Scientist: Here are the two sequences, the target first and then the antibody Fv, each chain numbered sequentially.
Target: MRGKKFPRELKQFYNEIGYGFVCKSIESRFNRIMGPGSVLDFINGEDIYLDDIRLDHYTDENELVFYEVSELSCLVMNLDEEDTDGCCPIYYEGDLIANSLEDFLRKMNRNPNYYLKK
Starting design, VH and VL: VH: EVQLVESGGGLVQPGGSLRLSCAASGYDFDYYAINWVRQAPGKGLEWVGMITPLEGITRYNQKFKDRFTISVDKSKNTLYLQMNSLRAEDTAVYYCARFASGKGYNGLGYWGQGTLVTVSS VL: DIQMTQSPSSLSASVGDRVTITCRASKTIKRYLAWYQQKPGKAPKLLIYSASNLQSGVPSRFSGSGSGTDFTLTISSLQPEDFATYYCQQFSIYTSTFGQGTKVEIK
What is the target, and where does the antibody sit on it?

Colleague: The target is an SMI1/KNR4 family protein from Bacillales, possibly just one domain of it. Everything we say about structure and binding here is computed; none of it is measured. In the model, VH covers the target's Phe30 and Asn31, the stretch from Val69 to Leu72, and Tyr92. Its Glu55, in CDR-H2, hydrogen-bonds to the target's Ser70, Ser73 and Tyr92. VL sits over an acidic patch, where its Lys30 and Arg31 form salt bridges with the target's Asp56 and Asp51.

Scientist: Start with VL Tyr32Gly, in CDR-L1. The tyrosine packs against the target's Asp51, Asp52, Ile53 and Asp56, and hydrogen-bonds to Asp56 and the backbone of Asp52. Which direction does predicted binding move?

Colleague: Nowhere; it stays about flat, so the start remains the running best. Gly32 only grazes Asp51, and the pose shifts. VL Arg31 trades its salt bridge for a backbone hydrogen bond to Asp51, while VL Ile93 picks up Arg54. Those new contacts may offset the lost side chain.

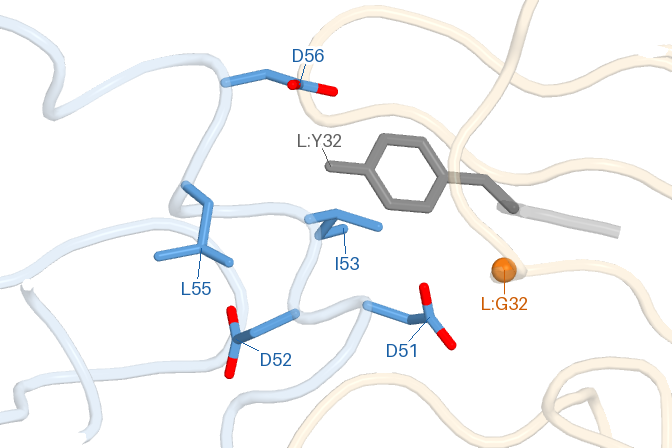
VL Tyr32Gly, with the old side chain in gray, the new residue in orange and the target's Asp51, Asp52, Ile53, Leu55 and Asp56 in blue. Here and below, any dashes link polar atoms that lie close in one sampled model; the text follows the consensus of the predictions, so the two can differ.

Scientist: Next, a pair: VH Met50Val and VL Tyr32Ser. Met50, in CDR-H2, packs on the target's Leu72, and VL Tyr32 has the contacts you just heard. True or false: the pair strengthens predicted binding.

Colleague: False; predicted binding is essentially unchanged, and the start stays. Val50 hardly reaches Leu72, as its shorter side chain would suggest. Ser32 hydrogen-bonds to the backbone of Asp51, and VL Ile93 gains Ile53 and Arg54, but VL Lys30 no longer packs on Asp56.

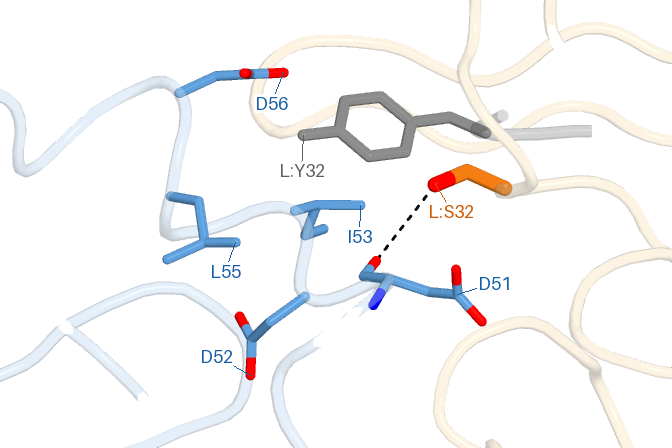
VL Tyr32Ser beside the target's Asp51, Asp52, Ile53, Leu55 and Asp56.

Scientist: Now VH Tyr32Glu with VH Glu55Pro. Tyr32, in CDR-H1, packs on the target's Phe30 and hydrogen-bonds to the backbone of Glu27. Glu55 packs on Val69 and Tyr92 besides making its three hydrogen bonds. Can the pair be regarded as beneficial for predicted engagement?

Colleague: No, it is predicted to be strongly detrimental, and the start stays. The model no longer places the antibody with confidence, so there are no new contacts to read. Plausibly, proline cannot replace glutamate's hydrogen bonds, and a negative charge at VH 32 is awkward near Glu27. The design doesn't separate the two mutations.

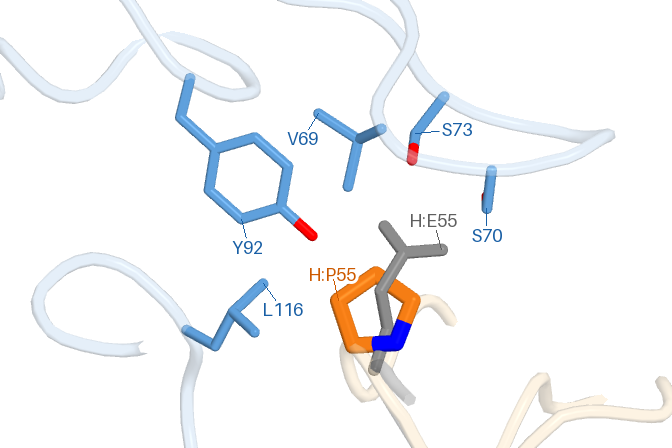
VH Glu55Pro beside the target's Val69, Ser70, Ser73, Tyr92 and Leu116.

Scientist: Then VH Lys103Tyr with VL Tyr32Pro, still on the start. Lys103, in CDR-H3, packs on the target's Ile48; VL Tyr32 is as before. Which direction does predicted binding move?

Colleague: Upward, plainly, so this design becomes the running best with both mutations. Tyr103 still packs on Ile48, Pro32 keeps only Asp51, and VL Ile93 gains Ile53 and Arg54. The VL Arg31 salt bridge with Asp51 drops out, so the gain comes despite losses. An aromatic ring may suit Ile48 better than a charged lysine, but the pair hides each mutation's share.

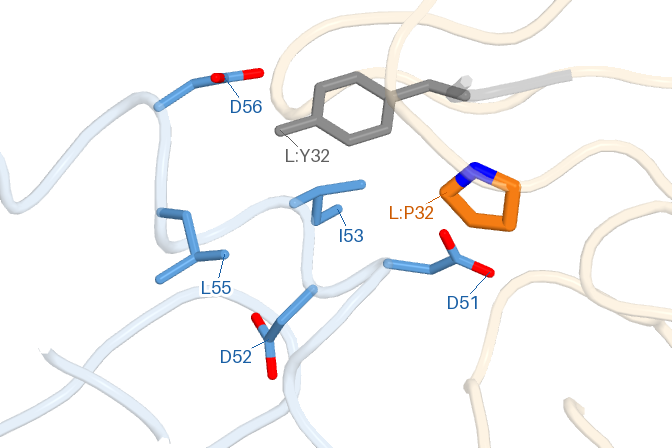
VL Tyr32Pro beside the target's Asp51, Asp52, Ile53, Leu55 and Asp56.

Scientist: On that running best, VH Thr52Val, in CDR-H2. Thr52 packs on the target's Ser70 and Leu72. True or false: it strengthens predicted binding.

Colleague: True, predicted binding improves, and Val52 is carried forward. It lets go of Ser70 but keeps Leu72. Nearby, VH Tyr31 gains a backbone-to-backbone hydrogen bond with Glu71, and VH Tyr32 packs on Phe30 and Glu71. The likely reason is that a nonpolar side chain suits Leu72 better than threonine's hydroxyl does.

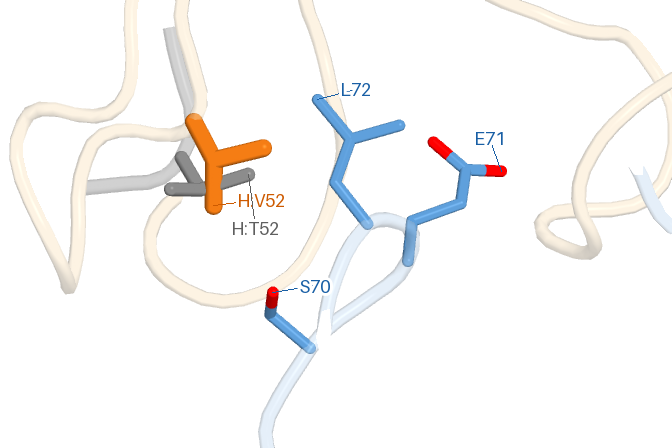
VH Thr52Val beside the target's Ser70, Glu71 and Leu72.

Scientist: VH Tyr103Met next. Tyr103 is packing on the target's Ile48. Is the mutation beneficial for predicted engagement?

Colleague: No, it is predicted to be inconsequential, and Tyr103 stays in the running best. Met103 also packs on Ile48, probably because it too offers a large, mostly nonpolar surface.

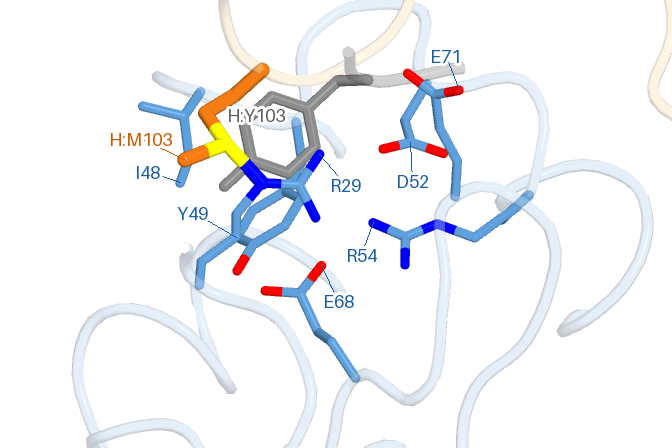
VH Tyr103Met beside the target's Arg29, Ile48, Tyr49, Asp52, Arg54, Glu68 and Glu71.

Scientist: What about VH Tyr103Ser together with VL Arg31Lys? Tyr103 packs on Ile48, and VL Arg31 packs on and forms a salt bridge with the target's Asp51. Which direction does predicted binding move?

Colleague: Nowhere; the prediction is about level, and the running best is kept. Ser103 only skims Ile26, Ile48 and Tyr49, and Lys31 only skims Asp51. Serine's small size fits the first loss. Why losing both contacts costs so little, the model doesn't show.

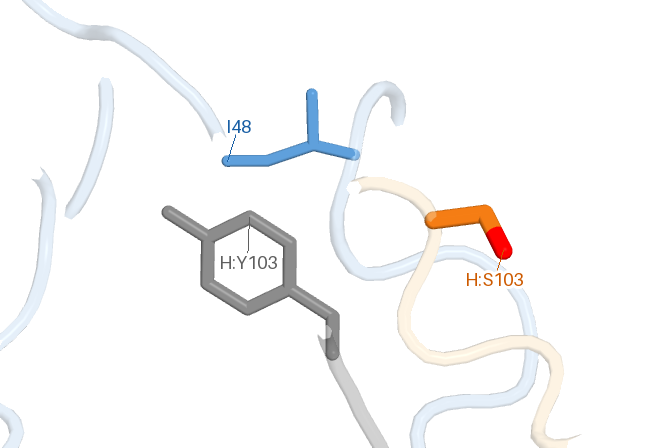
VH Tyr103Ser near the target's Ile48, with the old binder laid onto the new pose.

Scientist: Another pair: VH Tyr31Gln and VH Met50Val. Tyr31, in CDR-H1, packs on the target's Phe30 and Asn31 and shares the backbone hydrogen bond with Glu71; Met50 packs on Leu72. True or false: the pair strengthens predicted binding.

Colleague: False; predicted binding gets weaker, and the running best stands. Gln31 and Val50 both make only marginal contact, and VH Tyr32 stops packing on Glu71. Glutamine has no aromatic ring to set against Phe30, which may matter, though the two mutations can't be told apart.

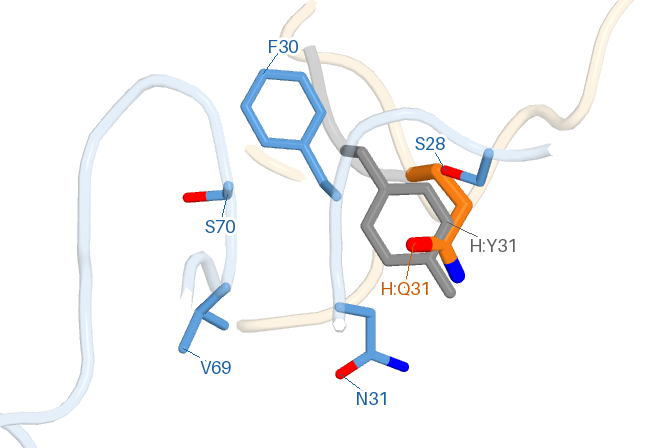
VH Tyr31Gln beside the target's Ser28, Phe30, Asn31, Val69 and Ser70.

Scientist: Now VH Tyr32Trp with VH Gly104Lys. Tyr32 packs on the target's Phe30 and Glu71, while Gly104, in CDR-H3, only brushes Asp52 and Ile53. Can the pair be regarded as beneficial for predicted engagement?

Colleague: No, it is predicted to be detrimental, and the running best stays. Yet Trp32 reaches Ile26, Glu27, Phe30 and Glu71, Lys104 packs on Leu50, and VH Arg98 forms a salt bridge with Glu27. The contacts don't explain the drop.

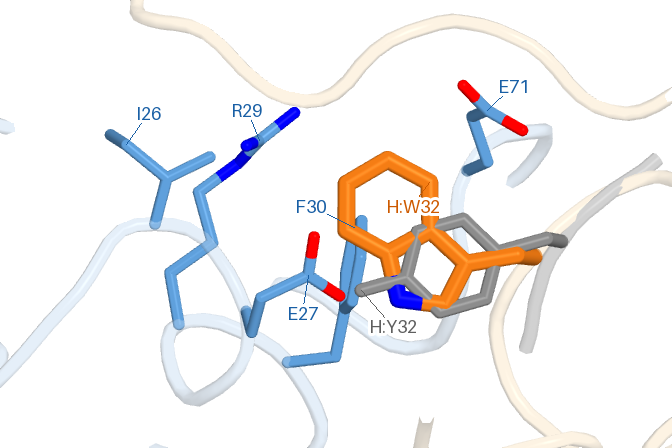
VH Tyr32Trp beside the target's Ile26, Glu27, Arg29, Phe30 and Glu71.

Scientist: VH Ala33Arg, alone. Ala33, in CDR-H1, makes a backbone hydrogen bond to the target's Glu71 and packs on Leu72. Which direction does predicted binding move?

Colleague: Downward, by a large margin, so Ala33 stays. Arg33 does form a salt bridge with Glu71, but the pose shifts, and VH Tyr31 loses Asn31 and its backbone bond with Glu71. The likely problem is size: a long side chain replaces a very small one in the middle of the interface.

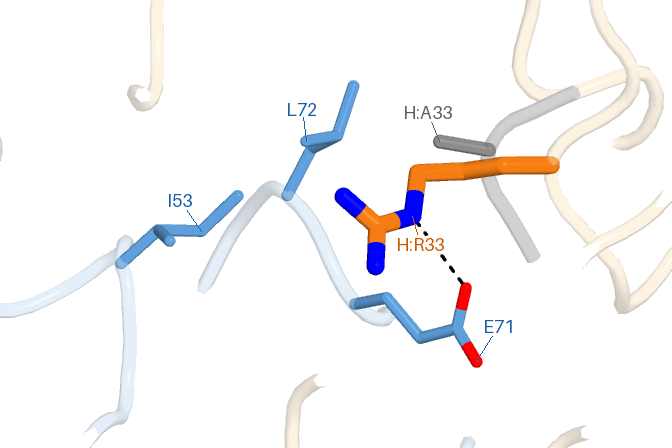
VH Ala33Arg beside the target's Ile53, Glu71 and Leu72.

Scientist: Next, VH Tyr105Leu with VL Ile93Pro. Tyr105, in CDR-H3, only grazes the target's Asp51, Asp52 and Ile53. Ile93, in CDR-L3, packs on Ile53, Arg54, His57 and Leu72. True or false: the pair strengthens predicted binding.

Colleague: False; predicted binding gets weaker, and the running best is unchanged. Pro93 has no steady contact with the target, and Leu105 merely grazes Ile53. VL Arg31 swaps its salt bridge for contacts with Asp52 and Ile53. Losing isoleucine's nonpolar packing is a reasonable suspect, but the pair leaves that unproven.

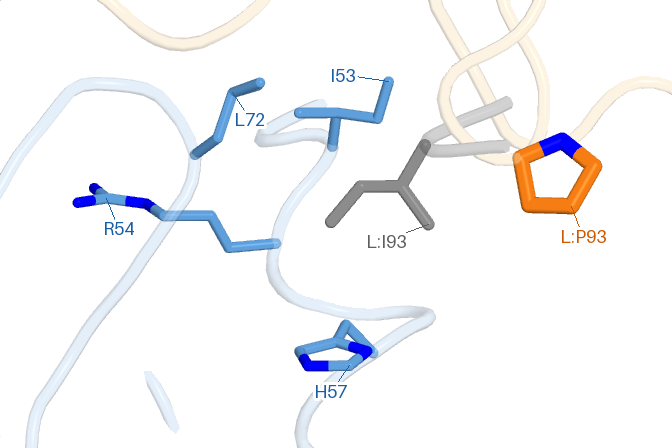
VL Ile93Pro beside the target's Ile53, Arg54, His57 and Leu72.

Scientist: VH Tyr31Met with VL Lys30His. Tyr31 packs on the target's Phe30 and Asn31 and bonds to Glu71 through its backbone; Lys30 forms a salt bridge with Asp56. Is the pair beneficial for predicted engagement?

Colleague: No, it is predicted to be severely detrimental, and neither mutation is kept. Met31 holds only Asn31, and His30 just touches Asp56. Histidine is mostly uncharged at neutral pH, so a weaker pull on Asp56 is one likely factor; the lost aromatic ring may be another.

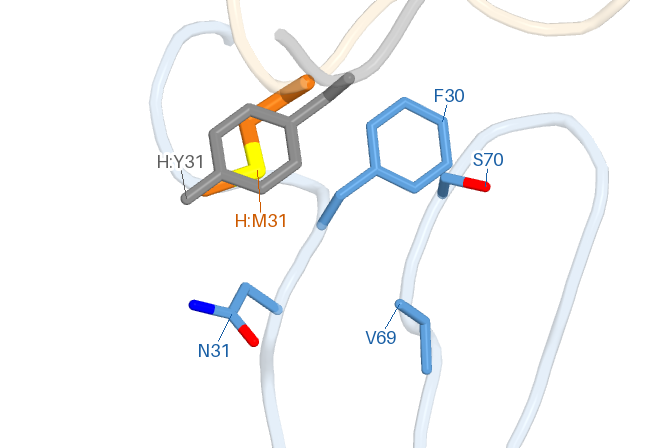
VH Tyr31Met beside the target's Phe30, Asn31, Val69 and Ser70.

Scientist: VH Tyr27Arg with VH Met50Ser. Tyr27, in CDR-H1, has no steady contact with the target, and Met50 packs on Leu72. Which direction does predicted binding move?

Colleague: Upward, plainly, and both mutations join the running best. Neither Arg27 nor Ser50 touches the target steadily. The change shows up at VH Tyr103, which now packs on Tyr49 and hydrogen-bonds to Arg32 and the backbone of Arg29. How the mutations bring that about, the contacts don't say.

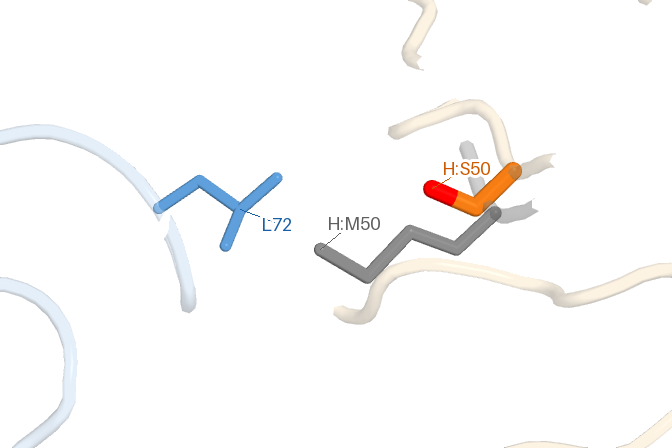
VH Met50Ser beside the target's Leu72.

Scientist: And VL Ser92Gly, in CDR-L3, where the serine barely meets the target's Ile53. True or false: it strengthens predicted binding.

Colleague: False; predicted binding gets weaker, and Ser92 stays. Gly92 also barely meets Ile53, and VL Phe91 now packs there, but VH Tyr103 loses Tyr49 and its hydrogen bonds to Arg29 and Arg32. Glycine's extra flexibility may disturb the loop.

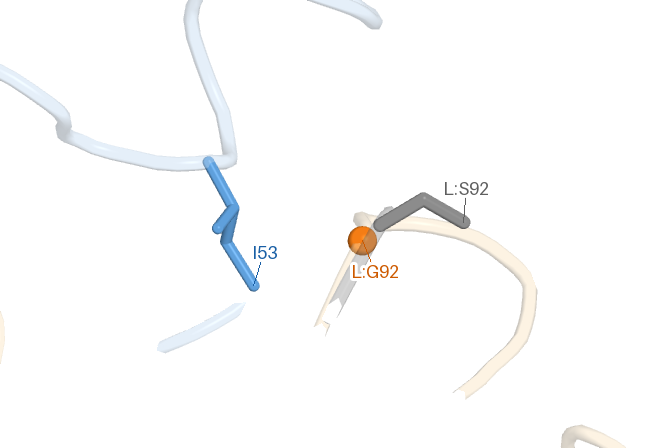
VL Ser92Gly beside the target's Ile53.

Scientist: So which design finishes as the overall best?

Colleague: The one carrying VH Tyr27Arg, Met50Ser, Thr52Val and Lys103Tyr, plus VL Tyr32Pro. It is predicted to bind far better than the start.
Final design, VH and VL: VH: EVQLVESGGGLVQPGGSLRLSCAASGRDFDYYAINWVRQAPGKGLEWVGSIVPLEGITRYNQKFKDRFTISVDKSKNTLYLQMNSLRAEDTAVYYCARFASGYGYNGLGYWGQGTLVTVSS VL: DIQMTQSPSSLSASVGDRVTITCRASKTIKRPLAWYQQKPGKAPKLLIYSASNLQSGVPSRFSGSGSGTDFTLTISSLQPEDFATYYCQQFSIYTSTFGQGTKVEIK

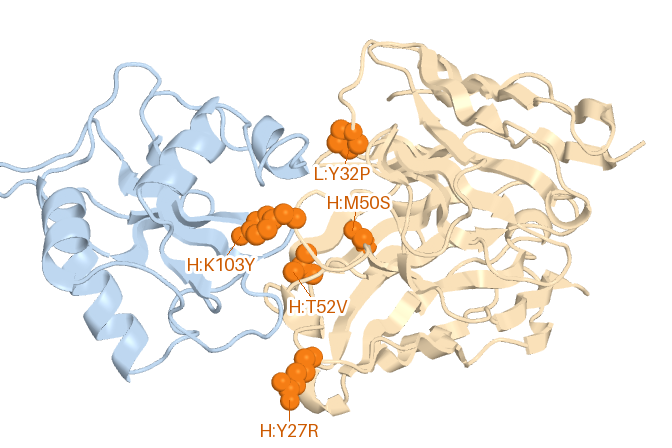
The whole final complex, with the target in pale blue, the binder in pale orange, and the side chains that differ from the start as orange spheres.

Scientist: What does this target want from a binder, then?

Colleague: On the VH side, the predictions favor tyrosine at 31 and 32, near Phe30 and Glu71; every replacement tried there loses, though always in a pair. They favor a small residue at 33, where arginine alone does great harm, and a nonpolar valine at 52 against Leu72, a gain seen in isolation. Glu55 looks worth keeping for its hydrogen bonds to Ser70, Ser73 and Tyr92, though its only test is paired.

Position 50 needs no large side chain: serine sits in a winning pair, valine in one flat and one losing pair. At 103, tyrosine arrives in a winning pair and ends up bonded to Arg29, Arg32 and Glu68, yet methionine does about as well in an earlier background.

On the VL side, the predictions lean toward a positive charge at 30 facing Asp56 and a nonpolar isoleucine at 93 near His57 and Leu72, both judged only from pairs. Tyrosine at 32 is dispensable, and the Arg31 salt bridge with Asp51 seems helpful at most. Ser92 is better left alone, even though it scarcely touches the target.

What to avoid is bulk at VH 33, glycine at VL 92, and, more tentatively, a negative charge at VH 32 or proline at VH 55 and VL 93. New contacts alone are no guarantee: Ala33Arg gains a salt bridge and is still predicted to bind far worse.